The target was the VOC domain of 1,2-dihydroxynaphthalene dioxygenase from Pseudomonas putida. Its site spanned a helix, neighbouring strands and their loops, with hydrophobic side chains set among charged ones.

Target sequence: ELGYMGISVKDPDAWKSFAMNMLGLQVLDEGEKDRFYLRMDYWHHRIVVHHSAEDDLEYLGWRVAGKPEFEALGQKLIDAGYKIRVCDKVEAQERMVLGLMKTEDPGGNPTEIFWG

Starting antibody Fv: VH: QVQLVQSGAEVKKPGSSVKVSCKASGGTLSSIAFHWVRQAPGQGLEWMGIIHLTGGITYYNQRFKGRVTITADESTSTAYMELSSLRSEDTAVYYCARALEKDYVPTGLAVWGQGTLVTVSS VL: DIVMTQTPLSLSVTPGQPASISCRSSQSVVNGNGVNFLHWYLQKPGQSPQLLIYEASNRASGVPDRFSGSGSGTDFTLKISRVEAEDVGVYYCMQDRELPYTFGQGTKLEIK

This is the structural model for those sequences.
Amino acid sequence: ELGYMGISVKDPDAWKSFAMNMLGLQVLDEGEKDRFYLRMDYWHHRIVVHHSAEDDLEYLGWRVAGKPEFEALGQKLIDAGYKIRVCDKVEAQERMVLGLMKTEDPGGNPTEIFWG
Amino acid sequence: QVQLVQSGAEVKKPGSSVKVSCKASGGTLSSIAFHWVRQAPGQGLEWMGIIHLTGGITYYNQRFKGRVTITADESTSTAYMELSSLRSEDTAVYYCARALEKDYVPTGLAVWGQGTLVTVSS
Amino acid sequence: DIVMTQTPLSLSVTPGQPASISCRSSQSVVNGNGVNFLHWYLQKPGQSPQLLIYEASNRASGVPDRFSGSGSGTDFTLKISRVEAEDVGVYYCMQDRELPYTFGQGTKLEIK
């Protein structure tokens, strides 16, 4: 499950493409000059993405519905050329989740994907 | 530290298949991705593909045109690389390798198996 | 596929002298955070490759400080300040920015 998160990015167009095509998020561009919004699914999730001169590091955790969706997203990411690390049970337990994957977004920012 | 131990050398005929194993042992990390790299005699290194031990997420170098299949057995921490429709130019040493683990993404191939010579001859 | 081009392909060096190996990628291998996904390996005769330098400039554990790496984007250099007999082998650069991962052709270093 995803809530509101604030991140700063140098390349908003790369981020929109990543979010839409890899993570399956809806991009909500409300015409604001230096920001836009992301939803993980149609009902529950928003991310505030700010355009800035710096890519500012935040720890971002993204819930997917279950193990099949988790594995499918991992395969989609690697097929698109992104590096991933599928974490072990100890790391997943530290996050209180059943499955955990770590990656970086186009700006090199830490990103986590989980289920359970 | 994690070690990668591969199965022994094999001699194969053209048109057959070979399956090479790579067992990870030592260390405490079970979040391992296995890379496969081959080296023909007197030649450079060629990256073949990757499998993530957990979840079985894979990517294959298109140069093998569907002839390579990489699998893993999480319970034994073992990856397998199978190359089918063998040709004489597939004679090579086949290595498994593991990236240097960093916090969010692995980088570089830091741990290598001892290599498995596969000889394809008629 | 990103093509990695090494120069020279062969190098013959008197012990104690410096050596320098160049690697150029056909596309940038740096991410938005300035991390260069470019690595250097040494394969000594009869051995598996070993990681020397990762992310362009970081020495792997146990690698002597006479080895150094530099460069960014598409142009990278591995330097050995004083070549020793144990440095003989083939040096490879490798990128893991984009799949499939690719190696340079290798640079064979020999002692005169």
């Amino acid at each position: 499950e995803l809530g509101y998160m604030g991140i700063s990015v140098k390349d908003p167009d790369a981020w929109k493409s990543f979010a839409m095509n890899m993570l399956g998020l809806q991009v909500l561009d409300e015409g604001e000059k230096d920001r836009f919004y992301l939803r993980m699914d149609y009902w529950h999730h928003r991310i505030v993405v700010h355009h800035s001169a710096e890519d500012d590091l935040e720890y971002l955790g993204w819930r997917v519905a279950g193990k099949p969706e988790f594995e499918a997203l991992g395969q989609k990411l690697i097929d698109a050329g992104y590096k991933i690390r599928v974490c072990d049970k100890v790391e997943a337990q530290e996050r209180m989740v059943l499955g955990l994957m770590k990656t970086e977004d186009p700006g090199g920012n830490p990103t986590e994907i989980f289920w359970g | 530290q994690v070690q990668l131990v591969q199965s022994g050398a094999e001699v194969k005929k053209p048109g057959s298949s070979v399956k090479v194993s790579c067992k990870a042992s030592g260390g405490t990390l079970s979040s391992i991705a296995f890379h496969w790299v081959r080296q023909a005699p007197g030649q450079g290194l060629e990256w073949m593909g990757i499998i993530h031990l957990t979840g079985g997420i894979t990517y294959y170098n298109q140069r093998f045109k569907g002839r390579v299949t990489i699998t893993a057995d999480e319970s034994t921490s073992t990856a397998y690389m199978e190359l089918s429709s063998l040709r004489s130019e597939d004679t090579a040493v086949y290595y498994c390798a593991r990236a240097l683990e960093k916090d969010y993404v692995p980088t570089g191939l830091a741990v290598w198996g001892q290599g498995t010579l596969v000889t394809v001859s008629s | 596929d990103i093509v990695m081009t090494q120069t020279p392909l062969s190098l013959s060096v008197t012990p104690g002298q410096p050596a320098s190996i160049s690697c150029r990628s056909s596309q940038s291998v740096v991410n938005g955070n300035g991390v260069n996904f470019l690595h250097w390996y040494l394969q000594k005769p009869g051995q598996s490759p070993q990681l020397l330098i990762y992310e362009a400039s970081n020495r792997a554990s146990g690698v002597p400080d006479r080895f150094s790496g530099s460069g960014s984007g598409t142009d990278f250099t591995l330097k050995i300040s004083r070549v020793e007999a144990e440095d003989v082998g083939v040096y490879y650069c490798m990128q893991d920015r984009e799949l499939p991962y690719t190696f340079g052709q290798g640079t064979k270093l020999e002692i005169k």

The prefixes H: and L: mark the binder's heavy and light chains, target residues have no prefix, and numbering is sequential along each chain. All structures and effects on binding came from prediction, not laboratory tests. Each candidate was built on and compared with the baseline, the best design so far.

## Candidate 1

H:Ile57→Thr altered a CDR-H2 residue that lay against Gly74, Gln75 and Ile78 of the helix and against Ile84. The replacement made predicted binding about the same and was not kept. Threonine reached only Gln75, but new contacts elsewhere, including a salt bridge from H:Asp103 to Arg85, may have compensated.

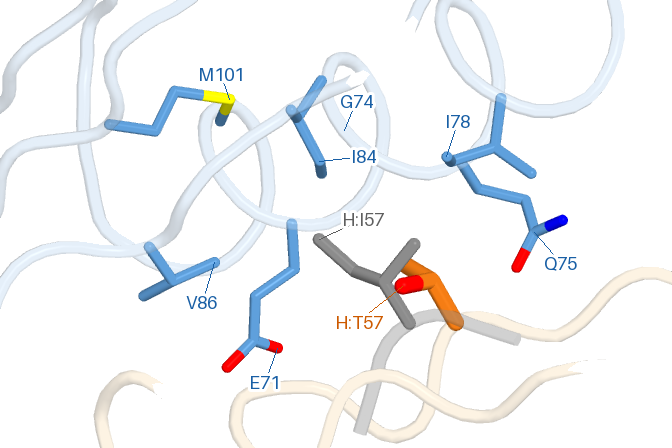
H:Ile57→Thr near Gln75 and Ile78, with the old side chain gray, the new one orange and target residues blue. The close-ups each come from a single predicted structure, whose polar contacts are dashed; the description keeps to bonds found in a majority of the models.

## Candidate 2

H:Ile57→Thr was paired with L:Asp96→Asn, which neutralized the salt-bridge partner of Lys83. The modelled interface was plausibly less stable. No reliable pose emerged, but because the threonine alone had been tolerated, the lost charge was the likely cause.

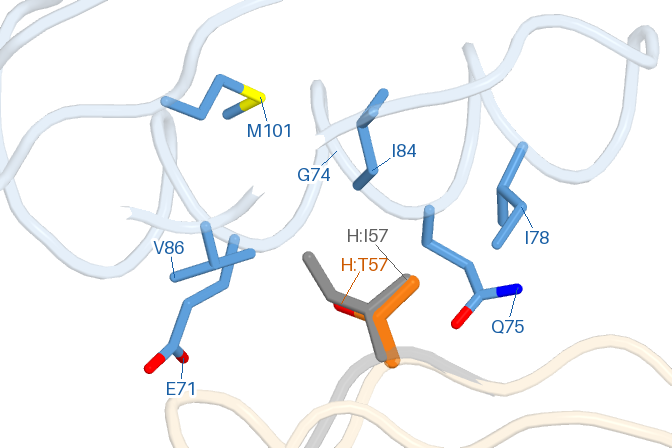
H:Ile57→Thr beside Gly74, Gln75, Ile78 and Ile84.

## Candidate 3

H:Leu29→Ser, L:Val29→Leu and L:Leu99→Tyr came together. The old residues respectively grazed Asp88, made no lasting contact and rested on Ile78. Predicted binding rose slightly, and this became the baseline. Tyrosine covered Gly81 and Lys83 as well as Ile78, while neither residue 29 held the target. The broader ring may have helped, although its share was not isolated.

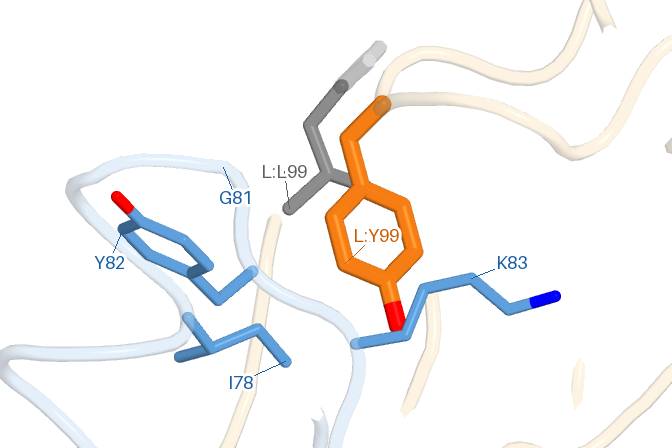
L:Leu99→Tyr beside Ile78, Gly81 and Lys83.

## Candidate 4

H:Thr58→Ser and H:Lys102→Asp changed residues whose backbones bonded to Gln75 and Arg85, respectively, while H:Val105→Tyr enlarged one touching Lys83, Thr103 and Glu104. The binder was predicted to hold on about as tightly as the baseline, which stayed. Serine kept its backbone bond and tyrosine hydrogen-bonded to Glu104, perhaps offsetting reduced contact with Arg85.

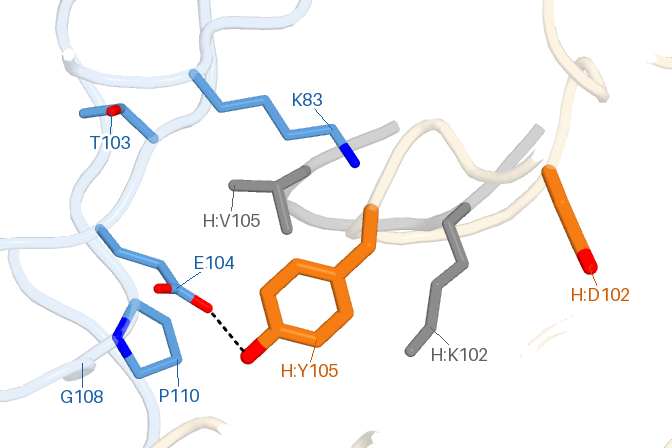
H:Val105→Tyr and H:Lys102→Asp, shown with Lys83, Thr103 and Glu104.

## Candidate 5

H:Tyr104→His replaced a ring that met Lys102 and Pro110 and hydrogen-bonded to Glu112, and L:Tyr99→Val removed the ring over Ile78, Gly81 and Lys83. Together they left computed binding essentially unchanged and were not kept. Histidine retained only Pro110, and valine merely brushed Ile78. The contacts did not readily explain this tolerance.

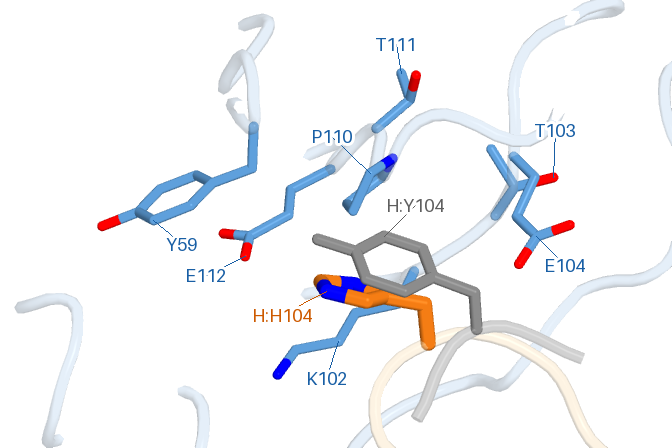
H:Tyr104→His beside Lys102, Pro110 and Glu112.

## Candidate 6

H:Leu100→Ile changed a residue with no lasting target contact, and L:Gly32→Ala one that grazed Gly107. The modelled interface was plausibly more stable, and both entered the baseline. Alanine settled against Gly107, whose lack of a side chain lets a methyl group approach closely. Isoleucine stayed clear of the target but may have helped shape CDR-H3.

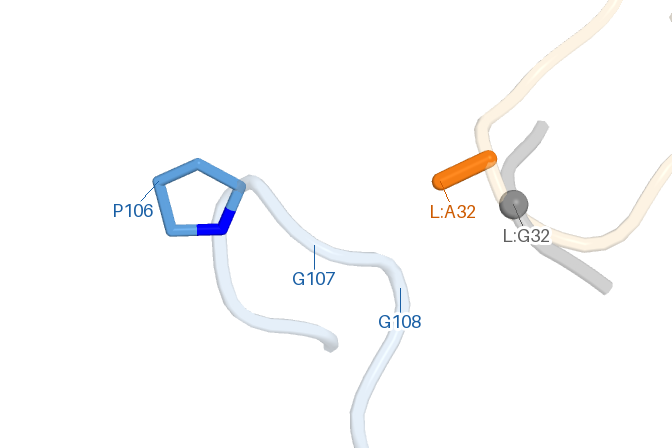
L:Gly32→Ala beside Pro106, Gly107 and Gly108.

## Candidate 7

H:Asp103→Gln removed a charge that paired with Arg85 and Lys102 but also sat near the acidic Glu91. Predicted binding fell relative to the baseline. Glutamine kept only the backbone bond to Arg85, suggesting that the salt bridges had outweighed any repulsion from Glu91.

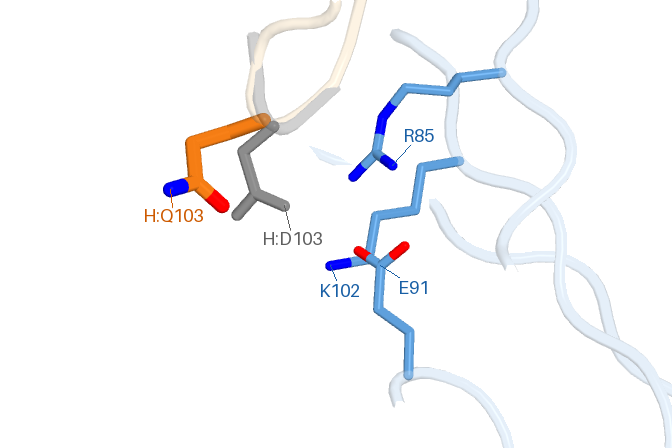
H:Asp103→Gln among Arg85, Glu91 and Lys102.

## Candidate 8

H:Thr54→Ile changed a CDR-H2 residue resting on Val86. The binder was expected to hold on more tightly than the baseline, and the replacement was carried forward. Isoleucine reached Asp88 as well as Val86, and H:Ser29 gained a hydrogen bond to Asp88. A larger, nonpolar side chain probably suited the valine's hydrophobic surface better.

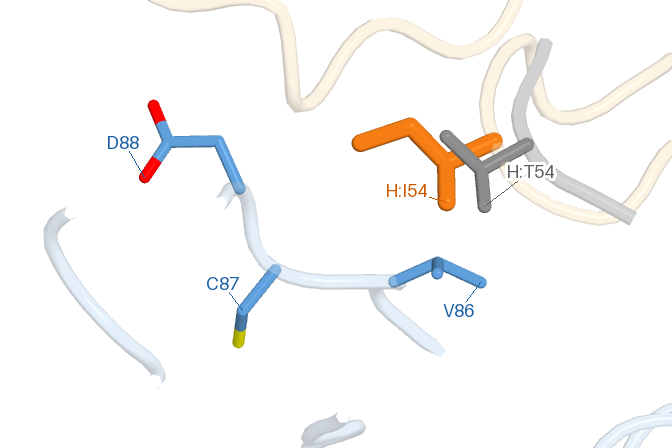
H:Thr54→Ile beside Val86, Cys87 and Asp88.

## Candidate 9

H:His52→Phe replaced a ring that touched Ile84 and Val86 and hydrogen-bonded to the Ile84 backbone, while H:Ile54→Ala shortened the side chain over Val86 and Asp88. The pair made predicted binding much weaker. Phenylalanine added contact with Ile78 but could not form the hydrogen bond, and alanine scarcely reached Val86. Either loss could have loosened the hold on this strand.

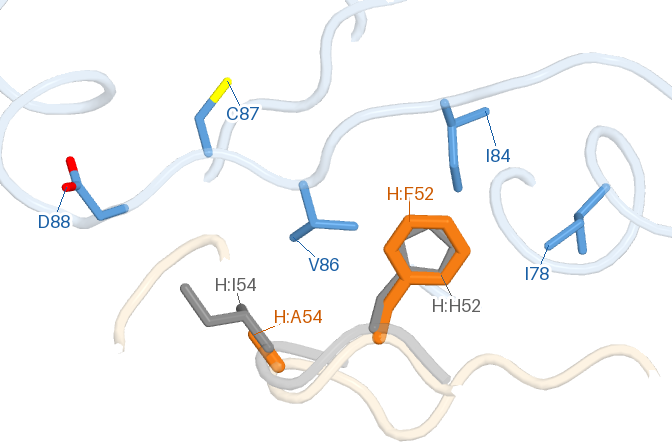
H:His52→Phe and H:Ile54→Ala beside Ile78, Ile84, Val86 and Asp88.

## Candidate 10

H:Tyr104→Phe deleted the hydroxyl bonded to Glu112. The modelled interface was plausibly far less stable. The ring touched more of the target, but that bond vanished, as did the salt bridge from H:Asp103 to Arg85. Histidine had also lacked the Glu112 bond in candidate 5 without evident cost, so the trouble may have been a wholly nonpolar ring among charged neighbours.

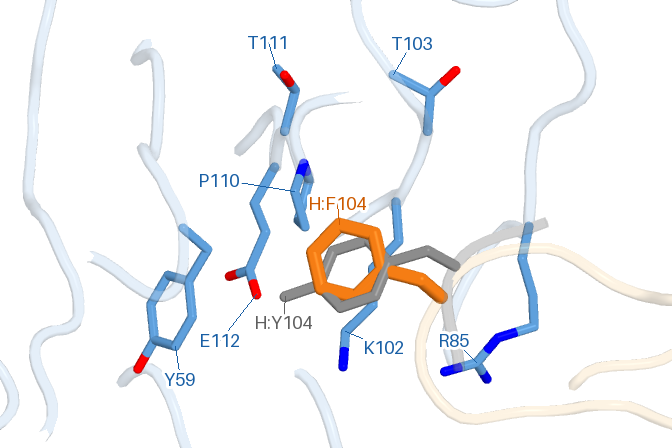
H:Tyr104→Phe among Tyr59, Lys102, Pro110 and Glu112.

## Candidate 11

H:Val105→His changed a residue lying against Lys83 and Glu104, and L:Asn33→Asp one hydrogen-bonded to the Gly108 backbone. Computed binding went down against the baseline. Histidine bonded to Glu104, but aspartate lost Gly108 and brought its negative charge near that same glutamate. Repulsion was a likely contributor, though the replacements were not separated.

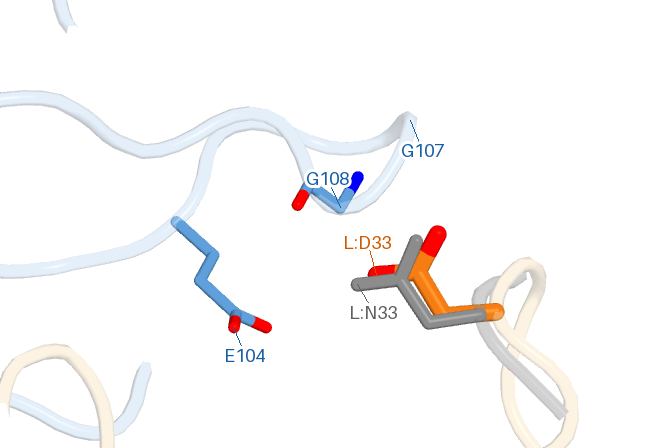
L:Asn33→Asp beside Glu104, Gly107 and Gly108.

## Candidate 12

H:Ser29→Phe removed a hydrogen-bond partner of Asp88, and L:Ala32→Ser added a hydroxyl to the methyl against Gly107. The binder was predicted to hold on far more loosely than the baseline. The new serine bonded to the Gly107 backbone, but phenylalanine found no lasting contact, and H:Ser31 lost its bonds to Arg85 and Val86. The bulky ring may have displaced CDR-H1.

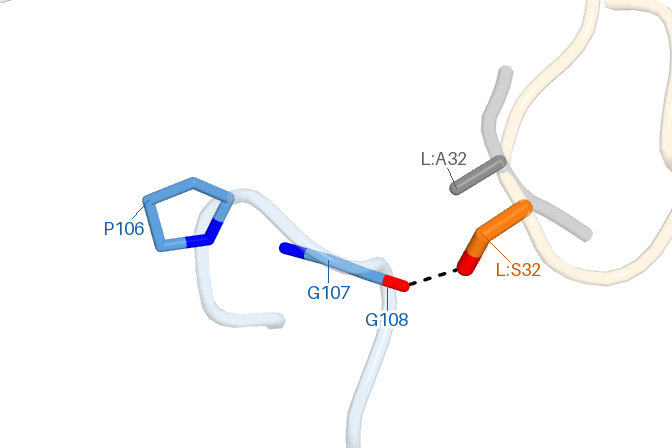
L:Ala32→Ser beside Pro106, Gly107 and Gly108.

## Candidate 13

L:Leu29→Val, L:Ala32→Gly and L:Tyr99→Pro changed, respectively, a residue clear of the target, one on Gly107 and one on Ile78. They made predicted binding weaker. The glycine backbone bonded to Lys10, proline met Gly81 instead of Ile78, and L:Asn33 exchanged its Gly108 contacts for a backbone bond to Gly107. The light chain apparently sat differently, with no single replacement clearly responsible.

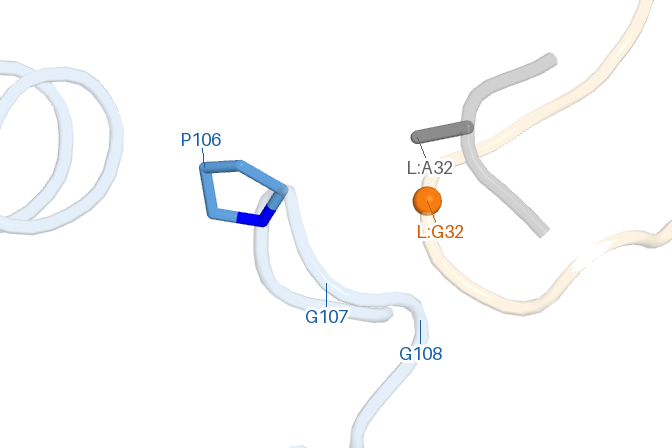
L:Ala32→Gly beside Pro106, Gly107 and Gly108.

## Candidate 14

H:Ile57→Thr, at the helix contact, was combined with H:Pro106→Ile, where proline leaned on Arg85 and bonded through its backbone to Lys83. The modelled interface was plausibly much less stable, and the binder could not be placed reliably. Given the earlier tolerance of threonine, suspicion fell on losing proline, whose ring may have braced CDR-H3.

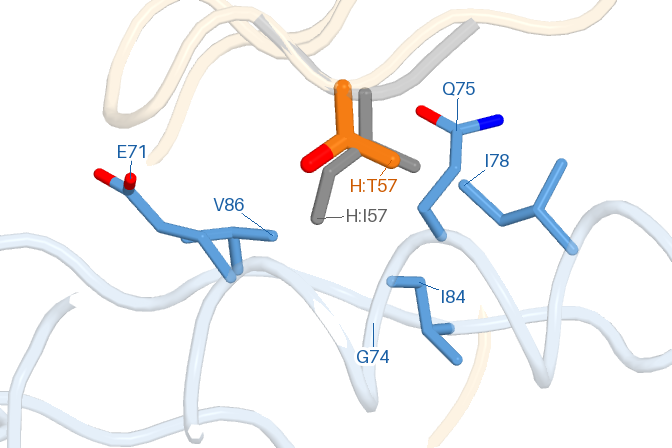
H:Ile57→Thr near Gln75, Ile78 and Ile84.

## Candidate 15

H:Gly55→Gln added a side chain where glycine skimmed Glu71, and H:Pro106→Thr replaced the ring against Arg85. Predicted binding dropped far below the baseline. Glutamine reached Phe70 and Val86, while threonine kept the backbone bond to Lys83 but lost Arg85, and CDR-H1 rearranged its hydrogen bonds. This again suggested a role for proline, although losing glycine's flexibility could also have mattered.

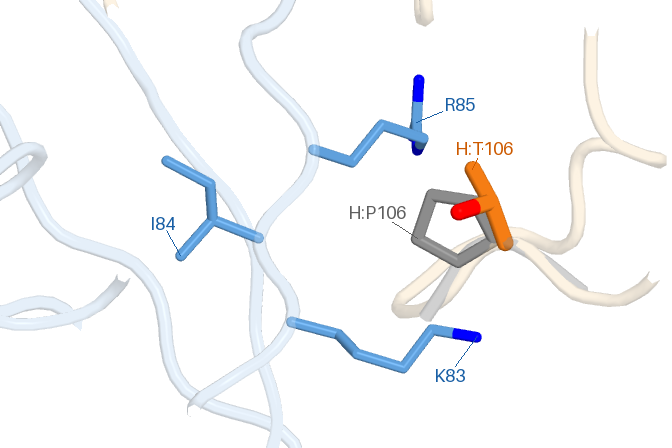
H:Pro106→Thr beside Lys83, Ile84 and Arg85.

## Candidate 16

H:Ser29→Leu and H:His52→Phe replaced hydrogen-bond partners of Asp88 and the Ile84 backbone, and L:Glu98→Gln changed a residue without lasting contact. The binder was expected to hold on much more loosely than the baseline. Leucine stayed clear of the target, phenylalanine made only nonpolar contacts with Ile78, Ile84 and Val86, and glutamine grazed Gly81. The missing hydrogen bonds were a plausible cause.

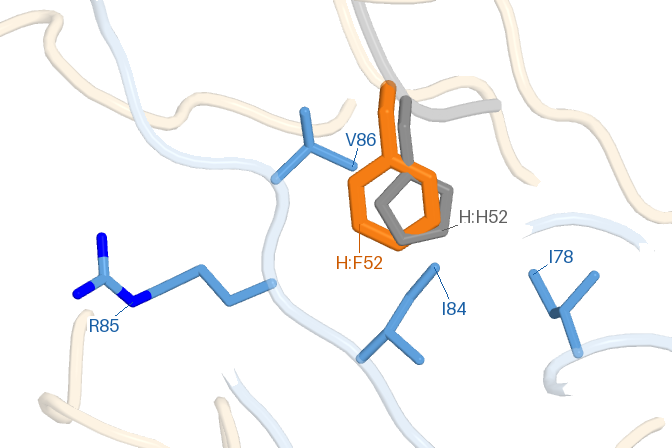
H:His52→Phe beside Ile78, Ile84 and Val86.

## Candidate 17

H:Ser29→Asn changed the partner of Asp88, and L:Tyr99→Leu the ring on Ile78. They made computed binding weaker. Leucine still met Ile78, but asparagine did not engage Asp88, and H:Ser31 lost its bonds to Arg85 and Val86. Polarity alone may not have sufficed at H:29, though the light-chain replacement could have contributed.

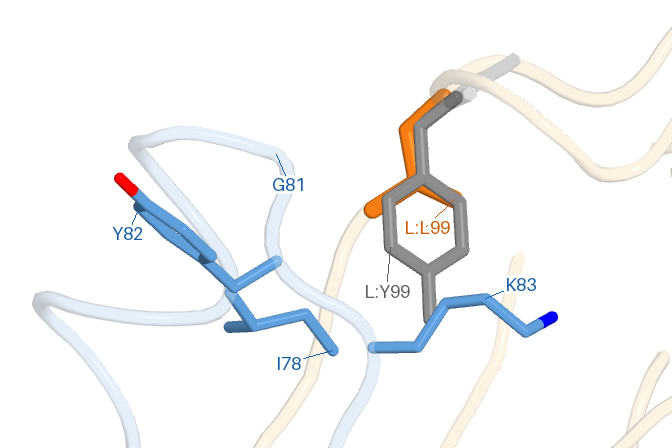
L:Tyr99→Leu beside Ile78, Gly81 and Lys83.

## What the target favored

Candidate 8 was the best design overall, with predicted binding far better than at the start and a moderately confident modelled interface. It carried H:Leu29→Ser, H:Thr54→Ile, H:Leu100→Ile, L:Val29→Leu, L:Gly32→Ala and L:Leu99→Tyr.

Final sequence: VH: QVQLVQSGAEVKKPGSSVKVSCKASGGTSSSIAFHWVRQAPGQGLEWMGIIHLIGGITYYNQRFKGRVTITADESTSTAYMELSSLRSEDTAVYYCARAIEKDYVPTGLAVWGQGTLVTVSS VL: DIVMTQTPLSLSVTPGQPASISCRSSQSLVNANGVNFLHWYLQKPGQSPQLLIYEASNRASGVPDRFSGSGSGTDFTLKISRVEAEDVGVYYCMQDREYPYTFGQGTKLEIK

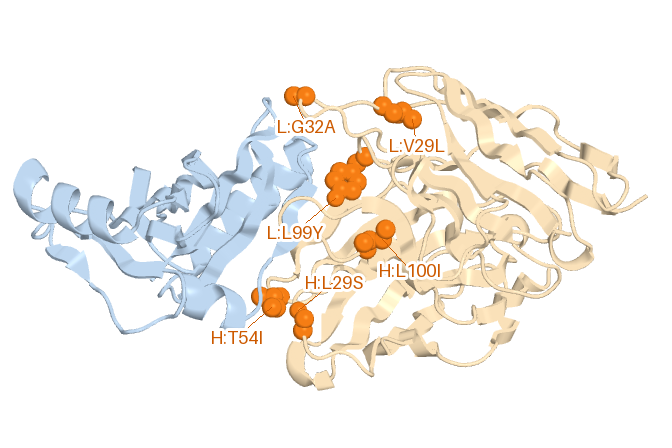
The final complex, with the target pale blue, the binder pale orange and side chains that differ from the start as orange spheres.

The predictions favored a binder that followed the stretch from Lys83 to Asp88 and matched its changing chemistry. Single replacements gave the clearest evidence: an acidic H:Asp103 between Arg85 and Lys102, a hydrophobic H:Ile54 over Val86, and tyrosine rather than phenylalanine at H:104 beside Glu112.

Combined replacements suggested, less firmly, an acid at L:96 for Lys83, a hydrogen-bonding histidine at H:52, a rigid proline at H:106 and a small serine at H:29. They also pointed to L:Ala32 and a neutral L:Asn33 against the Gly107–Gly108 loop, and perhaps L:Tyr99 on Ile78. H:Ile57 covered the helix but tolerated threonine on its own.

The predictions generally disfavored neutralizing the salt-bridging acids, placing a negative charge near Glu104, enlarging H:29, and trading polar rings for phenylalanine, even when it touched more of the target.